Client: The target is a DUF1918 domain-containing protein from Agrococcus jejuensis. Its sequence is: MATHDLSIGARVRSTIDLGGIVRPFIQAGEPGRIEALDDEGGYVVRFDACHRSMGVHADEVARAEEPARR

The starting minibinder is: SEEELREVLRLIRGVPPEVREAFERVIREYLRVRGEEDRRFIIEKLLMLAEAVAAGAPYGSPNTARLELKELLKIVRRANQ

Backbone model:
Amino acid sequence: MATHDLSIGARVRSTIDLGGIVRPFIQAGEPGRIEALDDEGGYVVRFDACHRSMGVHADEVARAEEPARR
Amino acid sequence: SEEELREVLRLIRGVPPEVREAFERVIREYLRVRGEEDRRFIIEKLLMLAEAVAAGAPYGSPNTARLELKELLKIVRRANQ
């Protein structure tokens, strides 16, 4: 079975401040969307504040609610 | 520079072994990089990461530090192609 709790397309938020050295800086709570699963149980995420996707560890993101439609 | 590499090596002596191994992997590939801009970029990132890990504050988890180094390793390997 898959070792991933989140699927491609899932809405996520960062759980901590990420990056800022090699990966782009992402403030804790920044929303994003999963674009791919990696071989080690992590994810490739496109954060809303960032023009490129980035690799994250499973501990660095958590499921978030879809924005309410208005 | 050679001074920056020595500082990186000094800073990582006390970090967890799995993090130190990740640094060493990047350093081994860095030694083969020939482009001056690439060398400057990589050594600056190594030093920033080493300082952050040695300080302990921004990286509460070894997984976070190792992921930064994994991404840096991709950059270094690309610079060697």

Where does it sit?

Consultant: Against a target loop running from G19 to R23, and a neighbouring patch that includes the target's E40, V56, H57 and E60. Every structure, gain, loss and tie here is a computational estimate, not a measurement. Each design is built on and compared with the best so far, called the reference.

Client: Suppose I75S were present in the binder's helix 4, where isoleucine grazes target V22. Would this become a poorer binder?

Consultant: No, it is predicted to be about as good. Serine makes no lasting contact, while binder E68 gains a hydrogen bond to the target's G19 backbone. Position 75 seems peripheral, and the reference stays.

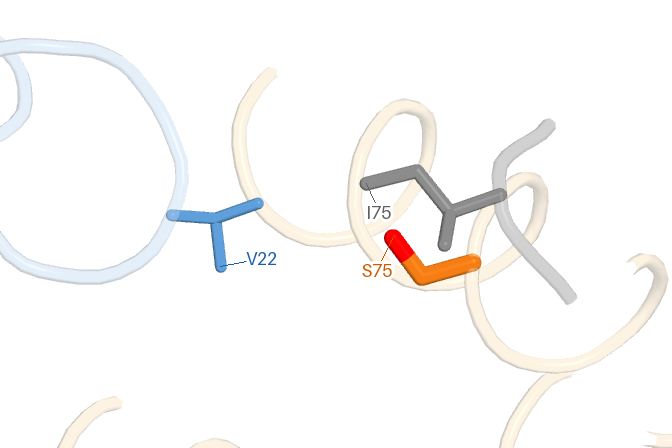
I75S beside target V22, with the old side chain gray, the new one orange and target residues blue. Here and below, any dashes link polar atoms that lie close in one sampled model; the text follows the consensus of the predictions, so the two can differ.

Client: In helix 3, M48 rests against target I21. If M48W were made, would binding suffer?

Consultant: No, predicted binding holds steady, and the replacement is not kept. Tryptophan loses that contact, but binder E68 now touches target I21, perhaps compensating.

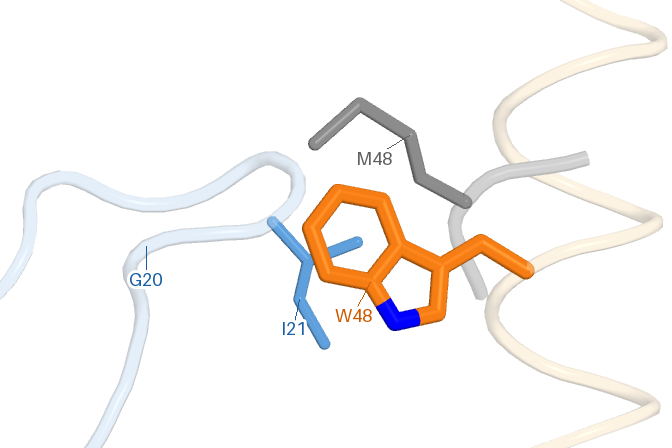
M48W with target G20 and I21.

Client: Consider A52L, where alanine just brushes target I21. Does it raise, lower or preserve binding?

Consultant: It is expected to preserve it. Leucine reaches far enough to pack against target I21, but extra hydrophobic contact here apparently adds little. Alanine stays.

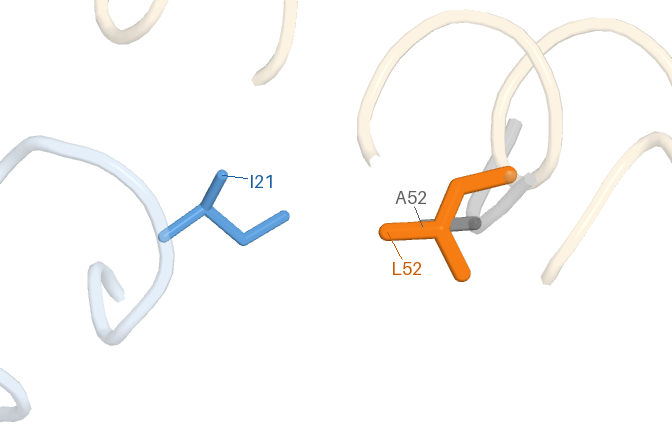
A52L with target I21.

Client: In helix 4, N63 hydrogen-bonds to target H57. Binder E68 forms a salt bridge with target R23 and hydrogen bonds to the target backbone at V22 and R23. How does N63Q/E68A affect recognition?

Consultant: Predicted recognition suffers, and no reliable bound arrangement emerges. Alanine cannot make glutamate's polar bonds, a plausible cause, though this design doesn't separate the two replacements.

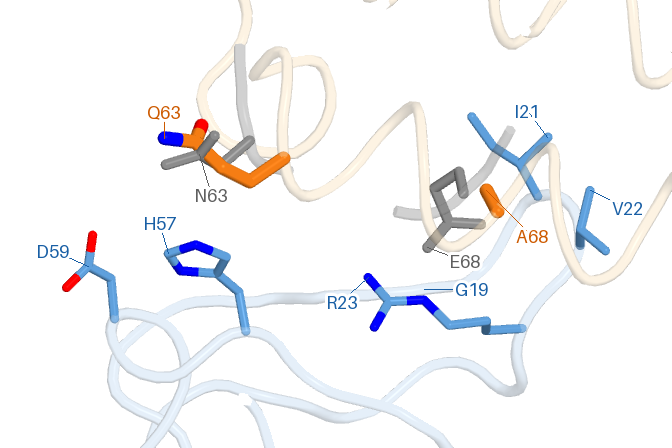
N63Q/E68A with the target loop around R23, plus target H57 and D59.

Client: Suppose N63E alone were present, replacing that partner of target H57. Would the binder be poorer?

Consultant: No, about as good in the prediction, so the reference stands. Glutamate still lies against target H57, without the hydrogen bond and near the like charge of target D59. That bond therefore seems dispensable.

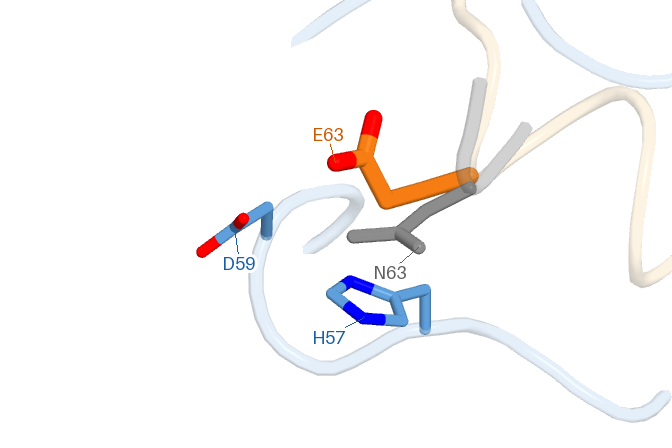
N63E with target H57 and D59.

Client: Binder L49 touches target I21, while binder E68, E71 and L72 gather around target V22 and R23. If L49F/E68D/E71Q/L72V were made, would binding suffer?

Consultant: Yes, modelled binding suffers, with no dependable placement. Aspartate keeps the charge but may be too short to reach the loop backbone. Any of the other replacements could also contribute.

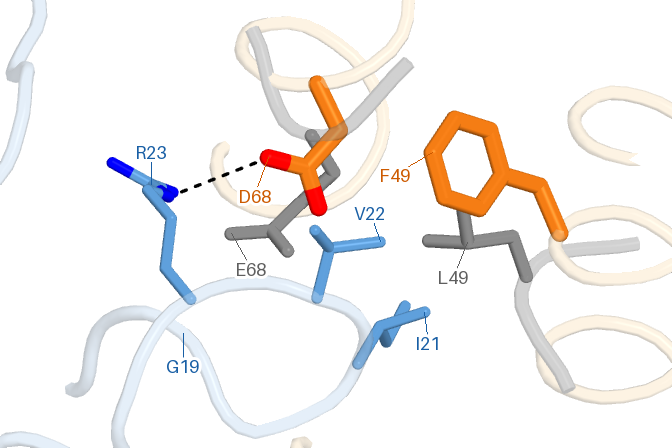
E68D and L49F with target G19, I21, V22 and R23.

Client: Consider K45S/L67M/E68Y/L72I. Binder K45 hydrogen-bonds to the target's I21 backbone, binder L67 lies against target R23, V56 and H57, and the other two meet the loop. Does binding rise, fall or hold?

Consultant: It is predicted to fall, and the binder's position becomes uncertain. Losing both side chains that bond to the loop backbone could explain it, but no single replacement can be blamed.

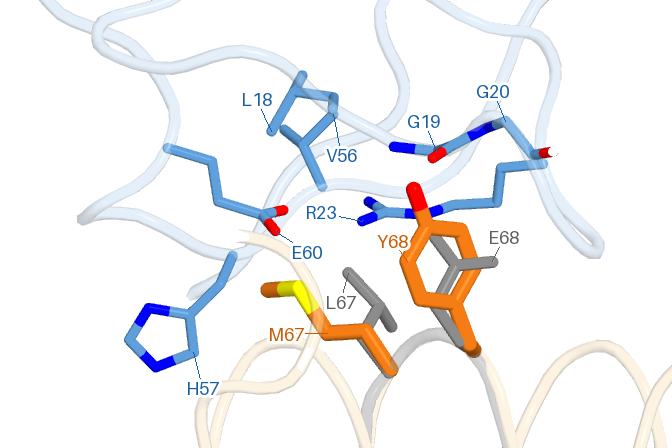
E68Y and L67M laid onto the earlier design's pose, near target G19, R23, V56 and H57.

Client: Could you help me understand how E68Q alone, at that partner of target V22 and R23, affects recognition?

Consultant: Computed recognition suffers, leaving no trustworthy pose. Glutamine is similar in size but neutral, and swaps an acceptor oxygen for a donor group. This suggests that the carboxylate matters, pairing with arginine while accepting backbone hydrogen bonds.

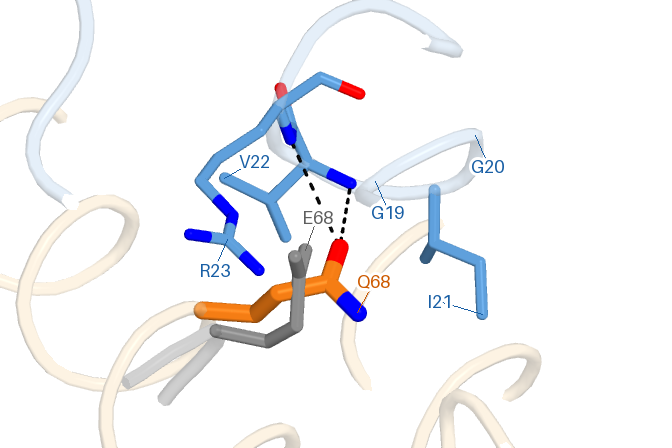
E68Q with the target loop from G19 to R23.

Client: Binder L49 and A52 face target I21, binder L67 covers target V56, and binder K70 forms a salt bridge with target E40. Suppose L49M/A52P/L67D/K70Y were present. Would the binder be poorer?

Consultant: Yes, it is predicted to be poorer, with no clear docking. Proline may disturb helix 3, aspartate puts charge into a packing position, and tyrosine cannot form the salt bridge. Their shares are unknown.

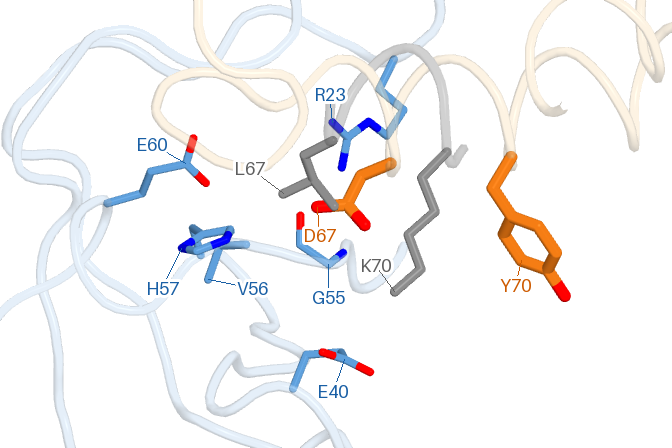
L67D and K70Y with target R23, E40, V56 and H57.

Client: Binder L72 sits against target V22. If L72I were made, would binding suffer?

Consultant: No, it is expected to hold steady. Isoleucine only skims target I21 and V22, but binder Y59 gains a hydrogen bond to the target's G19 backbone and binder E68 meets target I21. These may offset the looser fit. Leucine stays.

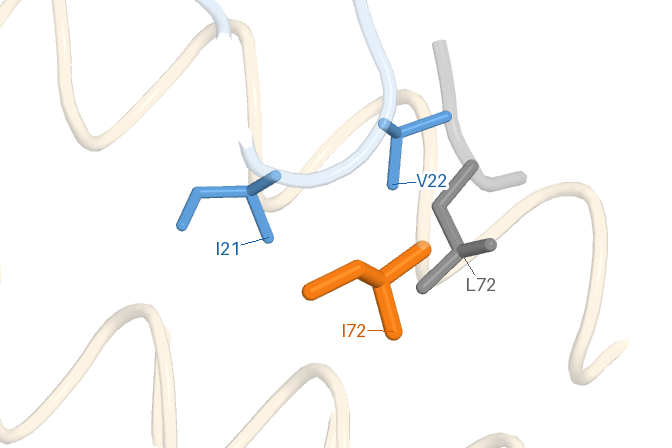
L72I with target I21 and V22.

Client: Consider L72R, at the same contact with target V22. Does it raise, lower or preserve binding?

Consultant: It lowers predicted binding, and no convincing complex forms. A long, charged side chain probably suits this hydrophobic spot poorly.

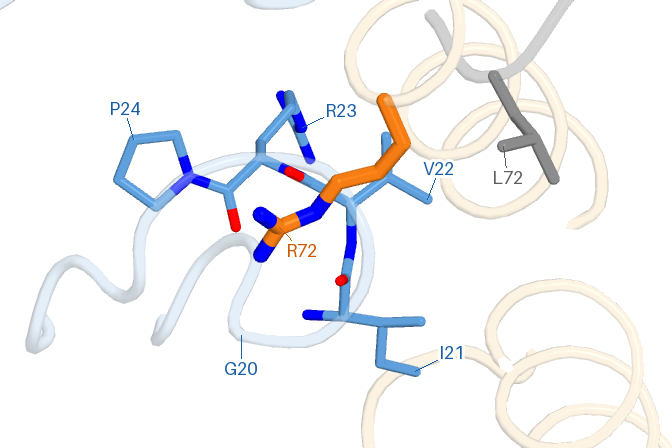
L72R laid onto the earlier design's pose, with target G20 through P24.

Client: I wonder how A52V/L72W affects recognition, given that the old residues graze target I21 and press on target V22, respectively.

Consultant: Recognition suffers in the prediction, with the pose unresolved. Since leucine is tolerated at binder position 52, crowding by tryptophan seems the likelier cause, though it isn't isolated. The starting design remains the reference.

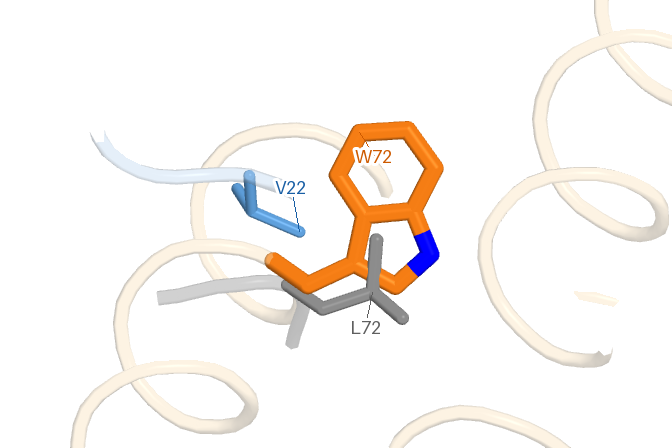
L72W with target V22.

Client: Suppose S61P/L67M were present. S61, in a binder loop, has no stable target contact, and binder L67 touches target R23, V56 and H57. Would the binder be poorer?

Consultant: No, it is predicted to be far better, and becomes the reference. Proline meets target I16, and methionine lies across target G55, V56, H57 and E60. Proline may stiffen its loop, while flexible methionine may follow the strand more closely. Neither earns the credit alone, and L67M's earlier appearance is confounded by other replacements, including the loss of binder E68.

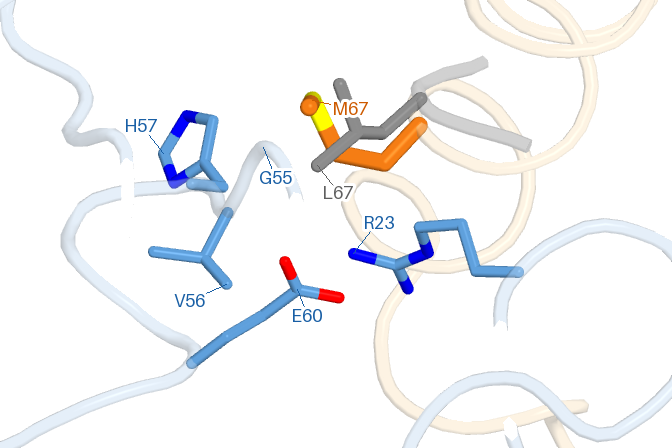
L67M with target R23, G55, V56, H57 and E60.

Client: Binder L49 nestles against target I21. If L49F were made in this new reference, would binding suffer?

Consultant: Yes, predicted binding suffers greatly, and the binder has no reliable placement. The rigid ring probably cannot fit where leucine does, so being hydrophobic seems insufficient. Leucine stays.

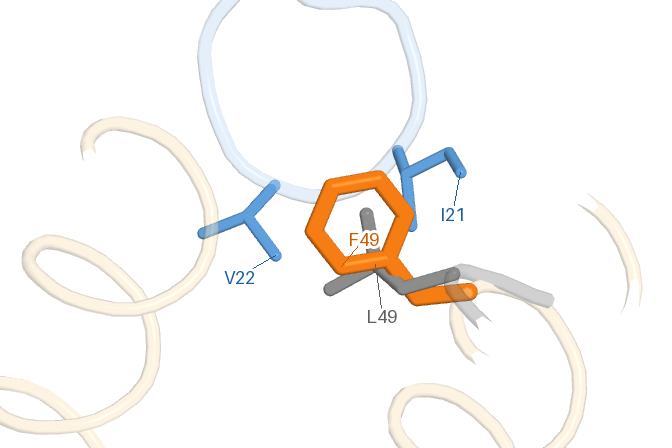
L49F with target I21 and V22.

Client: Consider T64S in helix 4, where threonine hydrogen-bonds to target E60. Does it raise, lower or preserve binding?

Consultant: It raises computed binding and is carried forward. Serine keeps the bond, binder M67 gains contact with target R23, and binder Y59 leaves target I21. Dropping the methyl group may let the helix settle more comfortably.

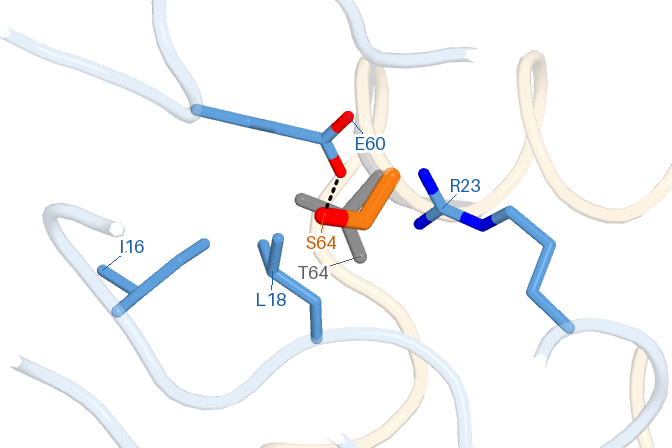
T64S with target I16, L18, R23 and E60.

Client: How does R39K/E44R/A57G/Y59K affect recognition? These positions lie in the binder's helix 3 and the following loop, and none steadily touches the target in the reference.

Consultant: Predicted recognition improves, making this the reference. The new residues make no lasting target contact either, although binder N63 regains its hydrogen bond to target H57. The contacts don't explain how these replacements help.

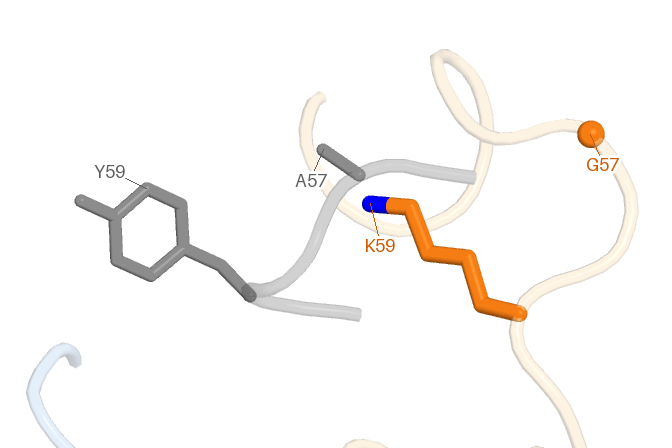
Y59K and A57G, with the old binder laid onto the new pose and no target residue close enough to draw.

Client: Which design is best overall?

Consultant: The one carrying R39K/E44R/A57G/Y59K/S61P/T64S/L67M. It is predicted to be far better than the start, with a confidently modelled interface. Its sequence is: SEEELREVLRLIRGVPPEVREAFERVIREYLRVRGEEDKRFIIRKLLMLAEAVAAGGPKGPPNSARMELKELLKIVRRANQ

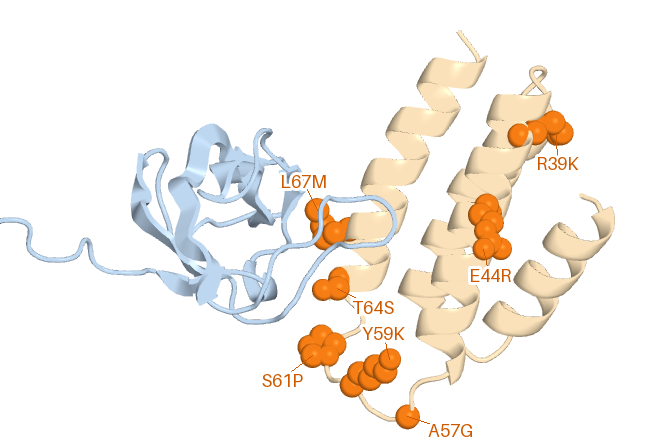
The final complex, with the target pale blue, the binder pale orange and side chains that differ from the start as orange spheres.

Client: What does this target want from a binder?

Consultant: The predictions favor gripping the target loop by both backbone and side chains. Glutamate at binder position 68 bonds to that backbone and pairs with target R23, while binder K45 adds another backbone bond. Medium-sized aliphatic residues, binder L49 and L72, cover target I21 and V22, helped by binder M48 and E71.

On the neighbouring patch, they favor binder M67 along the target strand, together with proline at binder position 61, and a small hydroxyl side chain at 64 facing target E60. Binder K70 pairs with target D38 and E40, and binder N63 bonds to target H57 and D59.

Binder positions 48, 52, 63 and 75 each tolerate a replacement without gain. The predictions argue against neutralising position 68, placing an aromatic ring at 49, or putting positive charge, and probably great bulk, at 72.